Our target is the DUF5666 domain-containing protein from Candidatus Brennerbacteria bacterium CG11_big_fil_rev_8_21_14_0_20_43_10.

Target sequence: MITSLITTASGEVTEISDRTLTLSKEGDTLTILIKEDTPIYQEIPSEEIEGVPTPVGKKEIEFGEIKIGDKVNISCQLKVDGSLEGVDVMVLP

Starting antibody Fv, with heavy (H:) and light (L:) chains each numbered sequentially: VH: DVQLQESGPSLVKPSQTLSLTCSVTGDSITSNSWSWIRKFPGNRLEYMGFVGKKGKTYYNPSLKSRISITRDTSKNQYYLDLNSVTTEDTATYYCANFNLVYWGQGTLVTVSA VL: DIVLTQSPATLSVTPGNSVSLSCRASQSILQYLHWYQQKSHESPRLLIKYIVTPVSGIPSRFSGSGSGTDFTLSINSVETEDFGMYFCQQNDKFPLTFGGGTKLEIK

In silico complex, binder last:
Amino acid sequence: MITSLITTASGEVTEISDRTLTLSKEGDTLTILIKEDTPIYQEIPSEEIEGVPTPVGKKEIEFGEIKIGDKVNISCQLKVDGSLEGVDVMVLP
Amino acid sequence: DVQLQESGPSLVKPSQTLSLTCSVTGDSITSNSWSWIRKFPGNRLEYMGFVGKKGKTYYNPSLKSRISITRDTSKNQYYLDLNSVTTEDTATYYCANFNLVYWGQGTLVTVSA
Amino acid sequence: DIVLTQSPATLSVTPGNSVSLSCRASQSILQYLHWYQQKSHESPRLLIKYIVTPVSGIPSRFSGSGSGTDFTLSINSVETEDFGMYFCQQNDKFPLTFGGGTKLEIK
């Protein structure tokens, strides 16, 4: 059984193309596929959200809400073919 | 610029209430949320609770109804009251902002007969 | 509560060598894992936020990695000022919880 490799990629979004994000950090770039079922969160700088209090507020957003220039962290699975696929996305404040 | 400073007694007897003050400078107490954290002997850290920007309080269930966090906006201070203490409450107590970036220097409180 | 398990409890190292400190969460905490340093008689100091993002002013020898439940703090070429306690902390779910710490000490 092939063990999945999962790591966190961090950078600024420089390209968005058909559910693919390109991140840039310090001259390096990575391109990551974000499938339809990959959750995407945006941090809300509020400790008070609907119902139960939480020290970090977050909301789930759609892929189309991600913008060029957004700073993101993406948990990535490295696929056998060498491509990167997002497991979850967080848009940083 | 934001600075926090704990103050209060260093010795409390079992069954009494442990009361601490955190003085905040460089920010208004109503502009942020503020936390209490403690560090036990042996280096275990426990998040005790916080008071939000609008004054609502949130407490670690491990402290049940023993804990109360309050604030005084006119003095720019917030407070910890921990009731019915035992020797197991001996710890260094820290105040900190909500996201735990700014911490006070800590104050050791010993609970002993 | 989300339990964070740090290993090893104590790590002895000669200055100049590199080390890795482990933190494992009892369930996924997404990106909400942060690292703190605490030296003797000092308050905790935030080093790395959101798994990988160093706080301004933190030496570049500190870096974070991992995701979900398995996280690592790496210190490349340890310096004498680096000795002390290191804690991971999660804020995905209330209450906030800390790992048990790793003591980094001189060999």

Every structure and binding change here is a computer prediction, not an observation.

## Variant 1

We begin with L:Leu30Ile + L:Val52Asn, which we annotate as strongly reducing predicted affinity. In the starting design, L:Leu30 in CDR-L1 rests against target Tyr41, and L:Val52 in CDR-L2 against target Thr8. The variant has no reliable pose. Moving a branch point or making a nonpolar contact polar could each spoil the fit, and we cannot separate the two.

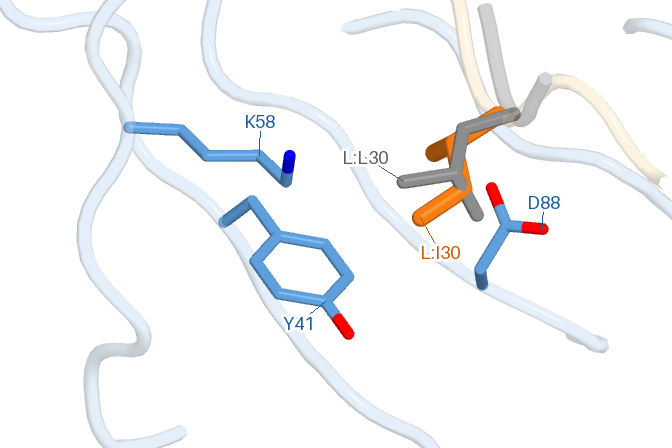
L:Leu30Ile, overlaid on the earlier pose near target Tyr41, Lys58 and Asp88, with the old side chain gray, the new one orange and the target blue. Each close-up shows one of several predicted models, with close polar atoms joined by dashes; the discussion ignores those that don't recur across predictions.

## Variant 2

For H:Tyr58Asn + L:Leu96Tyr, the predicted verdict is a badly impaired binder. H:Tyr58 in CDR-H2 and L:Leu96 in CDR-L3 originally touch Pro53 and Pro55, respectively, in a target loop. The variant cannot be placed with confidence. Prolines suit nonpolar partners, so perhaps asparagine offers too little surface, or tyrosine crowds the loop.

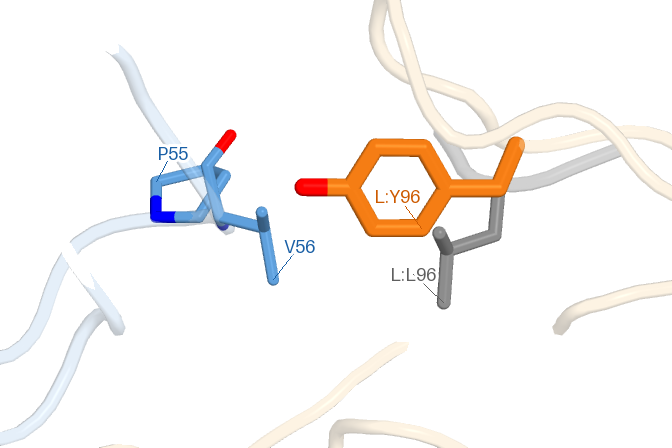
L:Leu96Tyr, with target Pro55 and Val56.

## Variant 3

With H:Gly52Arg, predicted binding underperforms the best design so far, still our starting sequence. This CDR-H2 glycine only grazes target Glu47. Arginine might pair with that acid, yet no dependable pose emerges. The loop may need glycine's small size or backbone freedom.

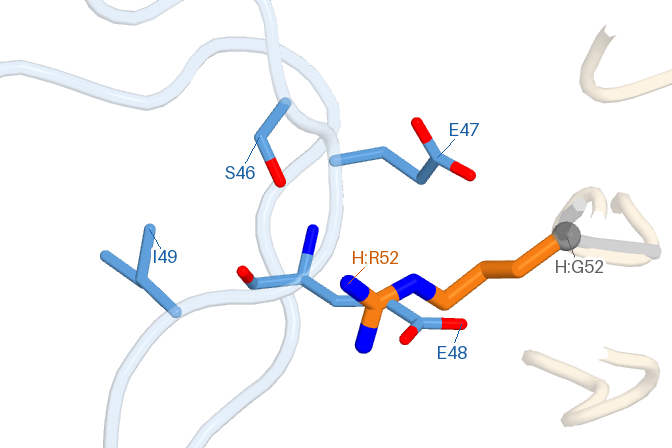
H:Gly52Arg, overlaid on the earlier pose near target Ser46, Glu47, Glu48 and Ile49.

## Variant 4

We annotate H:Lys54Asn + L:Tyr50Arg as roughly neutral for predicted affinity. Neither residue at H:54 holds a steady contact. L:Tyr50, in CDR-L2, hydrogen-bonds to target Glu43, lies against Glu43, Met90 and Leu92, and makes a backbone hydrogen bond to Asn73. Arginine keeps the Leu92 contact and forms a salt bridge with Glu43.

The pose shifts, with L:Tyr32 gaining a hydrogen bond to target Glu43 but leaving Lys58. The gains and losses seem to cancel, so we keep the starting design.

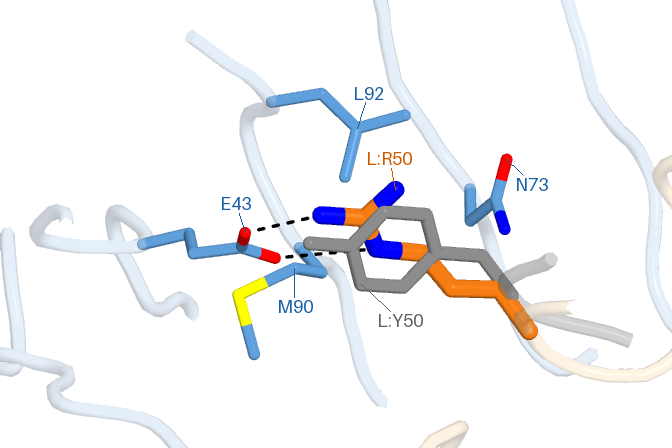
L:Tyr50Arg, with target Glu43, Asn73, Met90 and Leu92.

## Variant 5

The verdict on H:Tyr58Leu + L:Leu96Pro is an essentially equivalent predicted binder, and we leave it aside. H:Leu58 trades the tyrosine's contact with target Pro53 for one with Pro55, while L:Pro96 lets go of Pro55. One chain may be covering for the other. Set beside variant 2, this suggests that the pair tolerates change when both side chains are nonpolar.

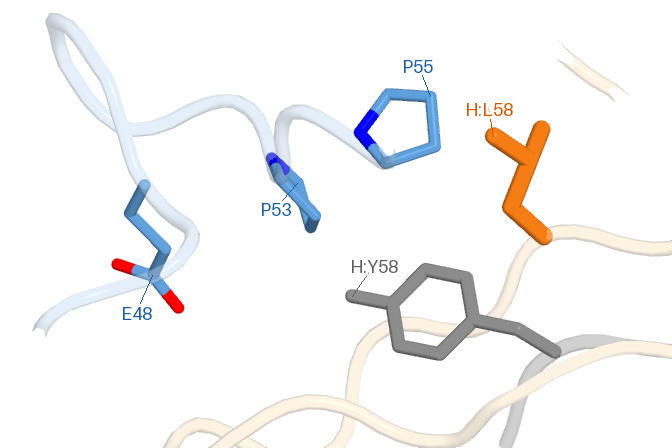
H:Tyr58Leu, with target Glu48, Pro53 and Pro55.

## Variant 6

Predicted binding for H:Ser33Arg parallels the best design so far, which stays in place. The CDR-H1 serine hydrogen-bonds to target Glu47, whereas arginine reaches the backbone of Ser46 and Pro55. It forms no salt bridge, and apparently just exchanges one polar attachment for another.

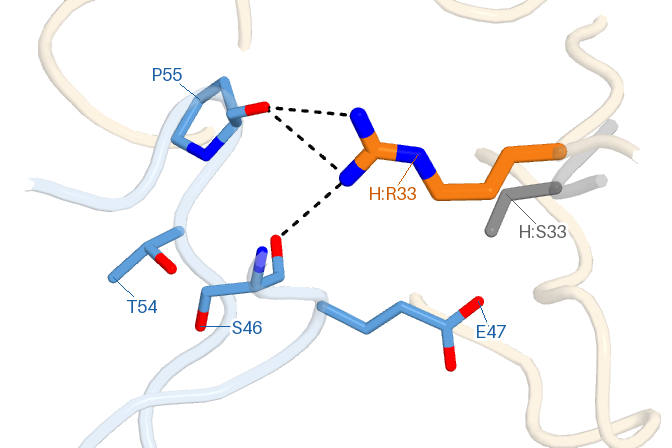
H:Ser33Arg, with target Ser46, Glu47, Thr54 and Pro55.

## Variant 7

L:Gln31Val + L:Tyr50Asp + L:Thr53Leu earns the annotation of sharply reduced predicted affinity. L:Gln31 hydrogen-bonds to target Ser75 and Asp88 and touches Asn73 and Met90, while L:Thr53 only brushes Ser10 and Asn73. No convincing pose remains.

Valine cannot make glutamine's side-chain hydrogen bonds, and aspartate at L:50 replaces a well-packed ring with a negative charge near target Glu43. Either is a plausible cause, but neither is tested alone.

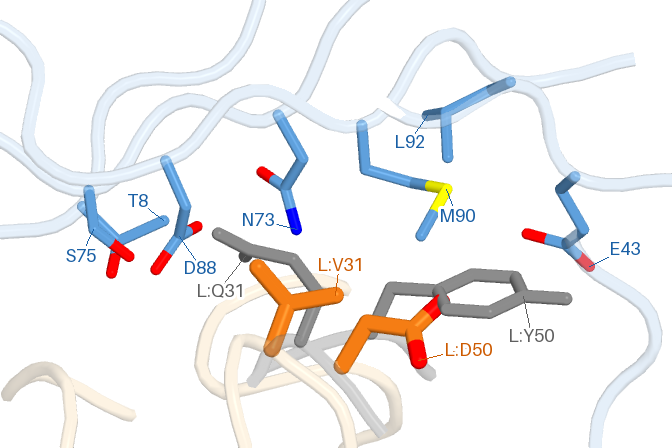
L:Gln31Val + L:Tyr50Asp, with target residues including Glu43, Ser75, Asp88 and Met90.

## Variant 8

For L:Leu30Arg + L:Asp92Asn, the verdict is an improved predicted binder. Where leucine touched target Tyr41, L:Arg30 forms a salt bridge with Asp88, although it sits near the like charge of Lys58. In CDR-L3, L:Asn92 gives up the aspartate's salt bridge to Lys58 and only skims Pro55.

Elsewhere, CDR-H1 picks up target Pro45 and Ser46, while H:Phe98 leaves Pro55. The new salt bridge may help, but the credit belongs to the pair. We carry both mutations forward.

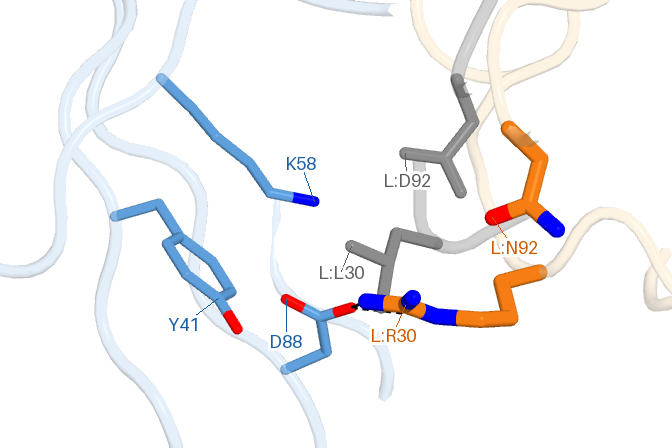
L:Leu30Arg + L:Asp92Asn, with target Tyr41, Lys58 and Asp88.

## Variant 9

With L:Gln31Leu + L:Ile51Val + L:Asn91Ser, predicted binding far outperforms the best design so far. L:Gln31 has been touching target Asn73 and hydrogen-bonding to the Asp88 backbone. Leucine instead settles across the target's strands, against Thr8, Asn73, Ile74, Ser75, Asp88 and Met90. Even polar residues, you see, can offer surface to a nonpolar side chain.

L:Val51 packs against target Thr8, which isoleucine hardly reached, and L:Ser91 replaces packing on Val56 with a hydrogen bond between backbones. The pose shifts, CDR-H1 loses its recent contacts, and H:Lys54 forms a salt bridge with target Glu50. Leucine's broad fit is an appealing explanation, though it is not isolated. All three mutations go forward.

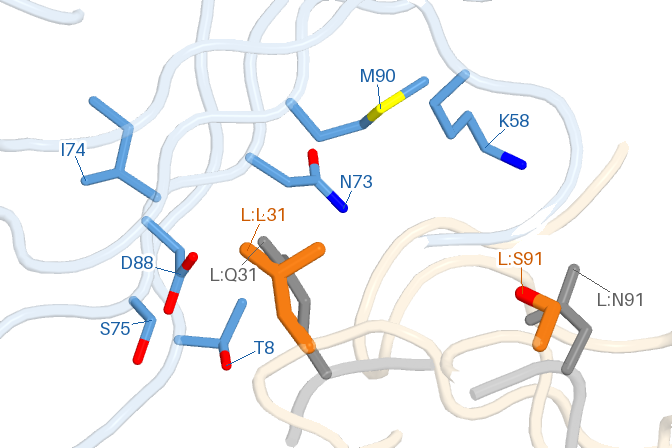
L:Gln31Leu + L:Asn91Ser, with target residues including Thr8, Asn73, Ser75, Asp88 and Met90.

## Variant 10

We annotate H:Asn99Phe as reducing predicted affinity. This CDR-H3 asparagine hardly meets target Glu43, whereas phenylalanine presses against Glu43 and Gly57. Meanwhile, H:Lys53 leaves target Ser46, H:Lys54 loses its salt bridge to Glu50, and L:Gly66 loses its backbone hydrogen bond to Thr8. The ring seems to gain local contact at the expense of the wider fit, and we keep asparagine.

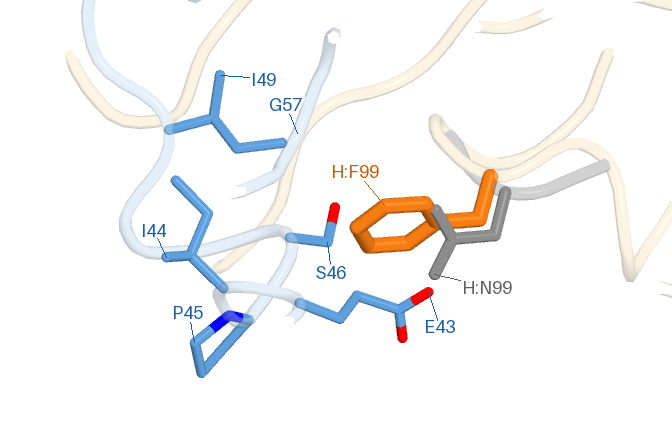
H:Asn99Phe, with target residues including Glu43, Ile49 and Gly57.

## Variant 11

The predicted verdict on L:Tyr50Trp + L:Val52Tyr is a severely impaired binder. By now L:Tyr50 hydrogen-bonds to target Glu43 and Lys58 and lies against Lys58, Asn73, Met90 and Leu92, while L:Val52 still touches Thr8. With both enlarged, there is no trustworthy pose. CDR-L2 may lack room against these strands, and tryptophan also removes the tyrosine hydroxyl.

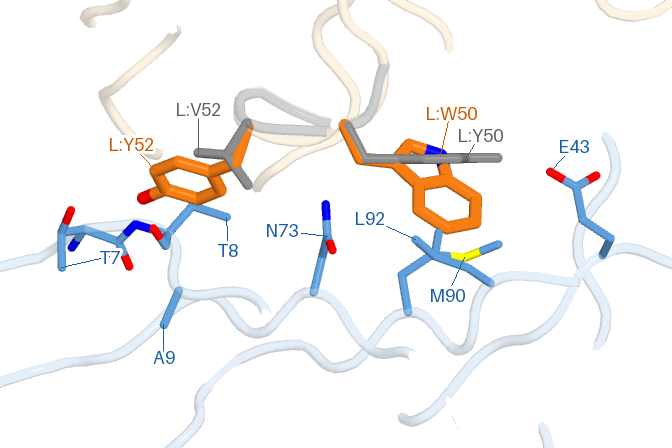
L:Tyr50Trp + L:Val52Tyr, overlaid on the earlier pose near target Thr8, Glu43, Asn73, Met90 and Leu92.

## Variant 12

Predicted binding for H:Ser33Ala + L:Ser91Asn + L:Lys93Gly runs about level with the best design so far, and we adopt none of them. Positions H:33 and L:93 are marginal contacts before and after. L:Asn91 keeps the backbone hydrogen bond to target Val56, though L:Tyr50 loses its bond to Lys58. Restoring asparagine at no clear cost hints that serine was not the main source of variant 9's gain.

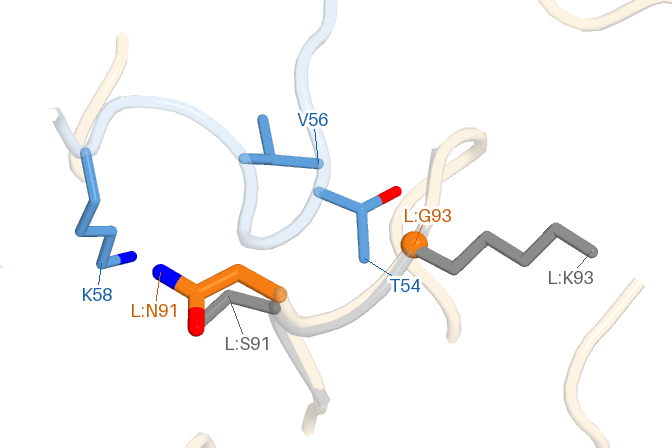
L:Ser91Asn + L:Lys93Gly, with target Thr54, Val56 and Lys58.

## Variant 13

Our annotation for L:Asn92Gln is about neutral in predicted affinity. Asparagine skims the target loop from Pro53 to Val56, and the longer glutamine rests on Thr54. H:Ser33 gains a hydrogen bond to the target's Glu47 backbone, but H:Lys54 loses its salt bridge to Glu50. That looks like an even trade, and asparagine stays.

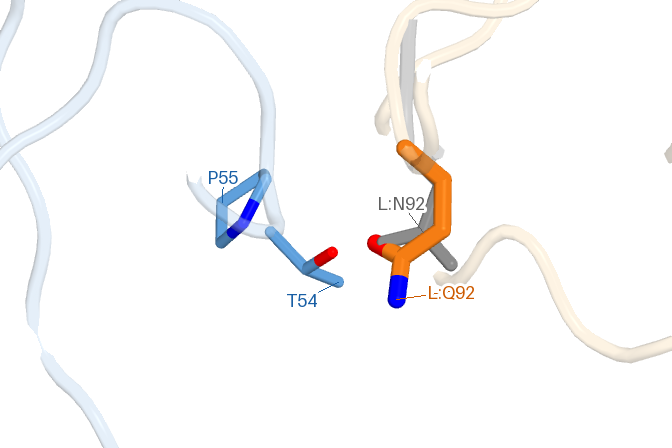
L:Asn92Gln, with target Thr54 and Pro55.

## Variant 14

For L:Tyr32Phe + L:Lys49His + L:Val52Ser, the verdict is a greatly impaired predicted binder. L:Phe32 retains the tyrosine's contacts with target Pro55 and Lys58 and adds Tyr41. Framework position L:49 only grazes target Asn73 either way. L:Ser52 gives up valine's packing on Thr8 for a hydrogen bond to Asn73.

L:Arg30 gains contact with target Tyr41, but the L:Gly66 bond to Thr8 and the H:Lys54 salt bridge both disappear. A loosened hold around Thr8 may contribute, though the contacts alone hardly explain so large a drop.

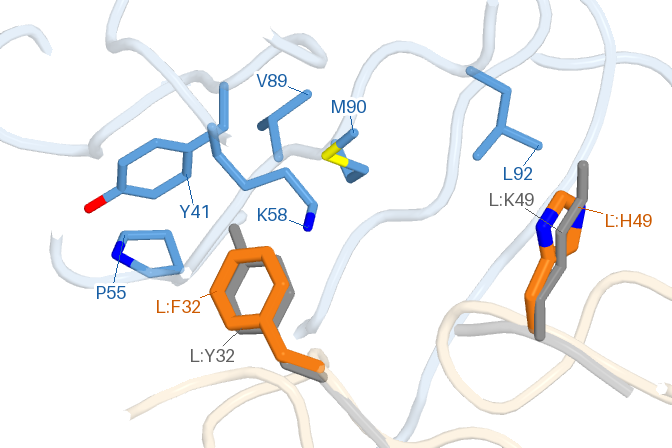
L:Tyr32Phe + L:Lys49His, with target residues including Tyr41, Pro55, Lys58 and Met90.

## Variant 15

With L:Tyr32Phe alone, predicted binding outperforms the best design so far, and we keep it. Without its hydroxyl, this CDR-L1 ring stays on target Lys58 and exchanges Pro55 for Tyr41, whose aromatic surface may suit it better. H:Phe50 picks up Pro55. H:Lys53 and H:Lys54 gain backbone hydrogen bonds to target Glu50, although the salt bridge there is lost and H:Tyr58 leaves Gly51.

The drop in variant 14 therefore points to L:Lys49His, L:Val52Ser or an interaction among its mutations.

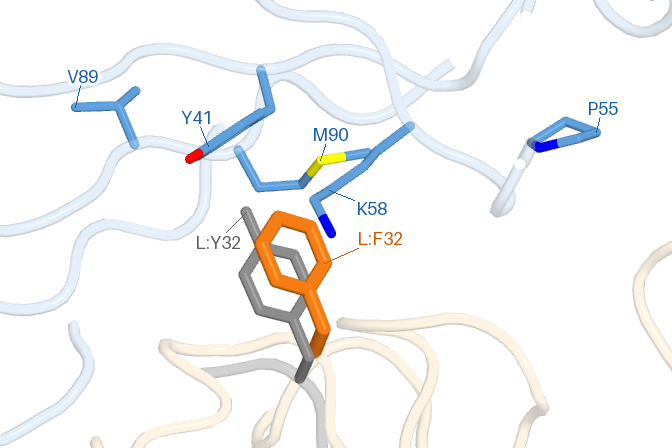
L:Tyr32Phe, with target Tyr41, Pro55, Lys58, Val89 and Met90.

## What the predictions favor

Variant 15 is our best design overall, with a confidently modelled interface and far better predicted binding than the start. It carries L:Leu30Arg + L:Gln31Leu + L:Tyr32Phe + L:Ile51Val + L:Asn91Ser + L:Asp92Asn.

Final sequence: VH: DVQLQESGPSLVKPSQTLSLTCSVTGDSITSNSWSWIRKFPGNRLEYMGFVGKKGKTYYNPSLKSRISITRDTSKNQYYLDLNSVTTEDTATYYCANFNLVYWGQGTLVTVSA VL: DIVLTQSPATLSVTPGNSVSLSCRASQSIRLFLHWYQQKSHESPRLLIKYVVTPVSGIPSRFSGSGSGTDFTLSINSVETEDFGMYFCQQSNKFPLTFGGGTKLEIK

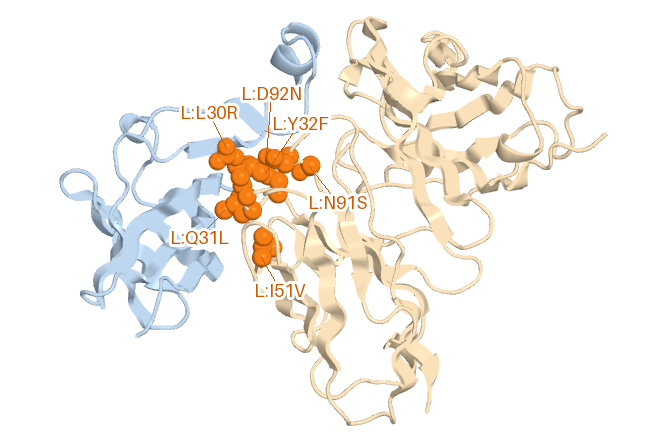
The whole final complex, with the target pale blue, the binder pale orange and side chains that differ from the start shown as orange spheres.

So what does this target want? In CDR-L1, the predictions favor arginine at L:30 to pair with target Asp88, leucine at L:31 to cover the strands around Ser75 and Met90, and phenylalanine at L:32 against Tyr41 and Lys58. Only the phenylalanine's benefit is shown in isolation.

In CDR-L2, they favor small nonpolar side chains at L:51 and L:52 against target Thr8. At L:50, they favor a hydrogen-bond donor that reaches target Glu43 and packs on Leu92, with tyrosine retained and arginine tolerated in one pairing. On the heavy chain, the aromatic rings of H:Phe50, H:Tyr58 and H:Phe98 cover the target's Ile49 and Pro55 region, while the CDR-H2 backbone holds Glu50 and H:Lys53 pairs with Glu47. Positions H:33, L:91 and L:92 appear more forgiving.

The predictions argue against arginine at H:52 and phenylalanine at H:99. More tentatively, since these changes come only in combinations, they disfavor replacing L:Val52, putting aspartate or tryptophan at L:50, and pairing asparagine at H:58 with tyrosine at L:96. Throughout, they favor a new contact only when the rest of the interface can accommodate it.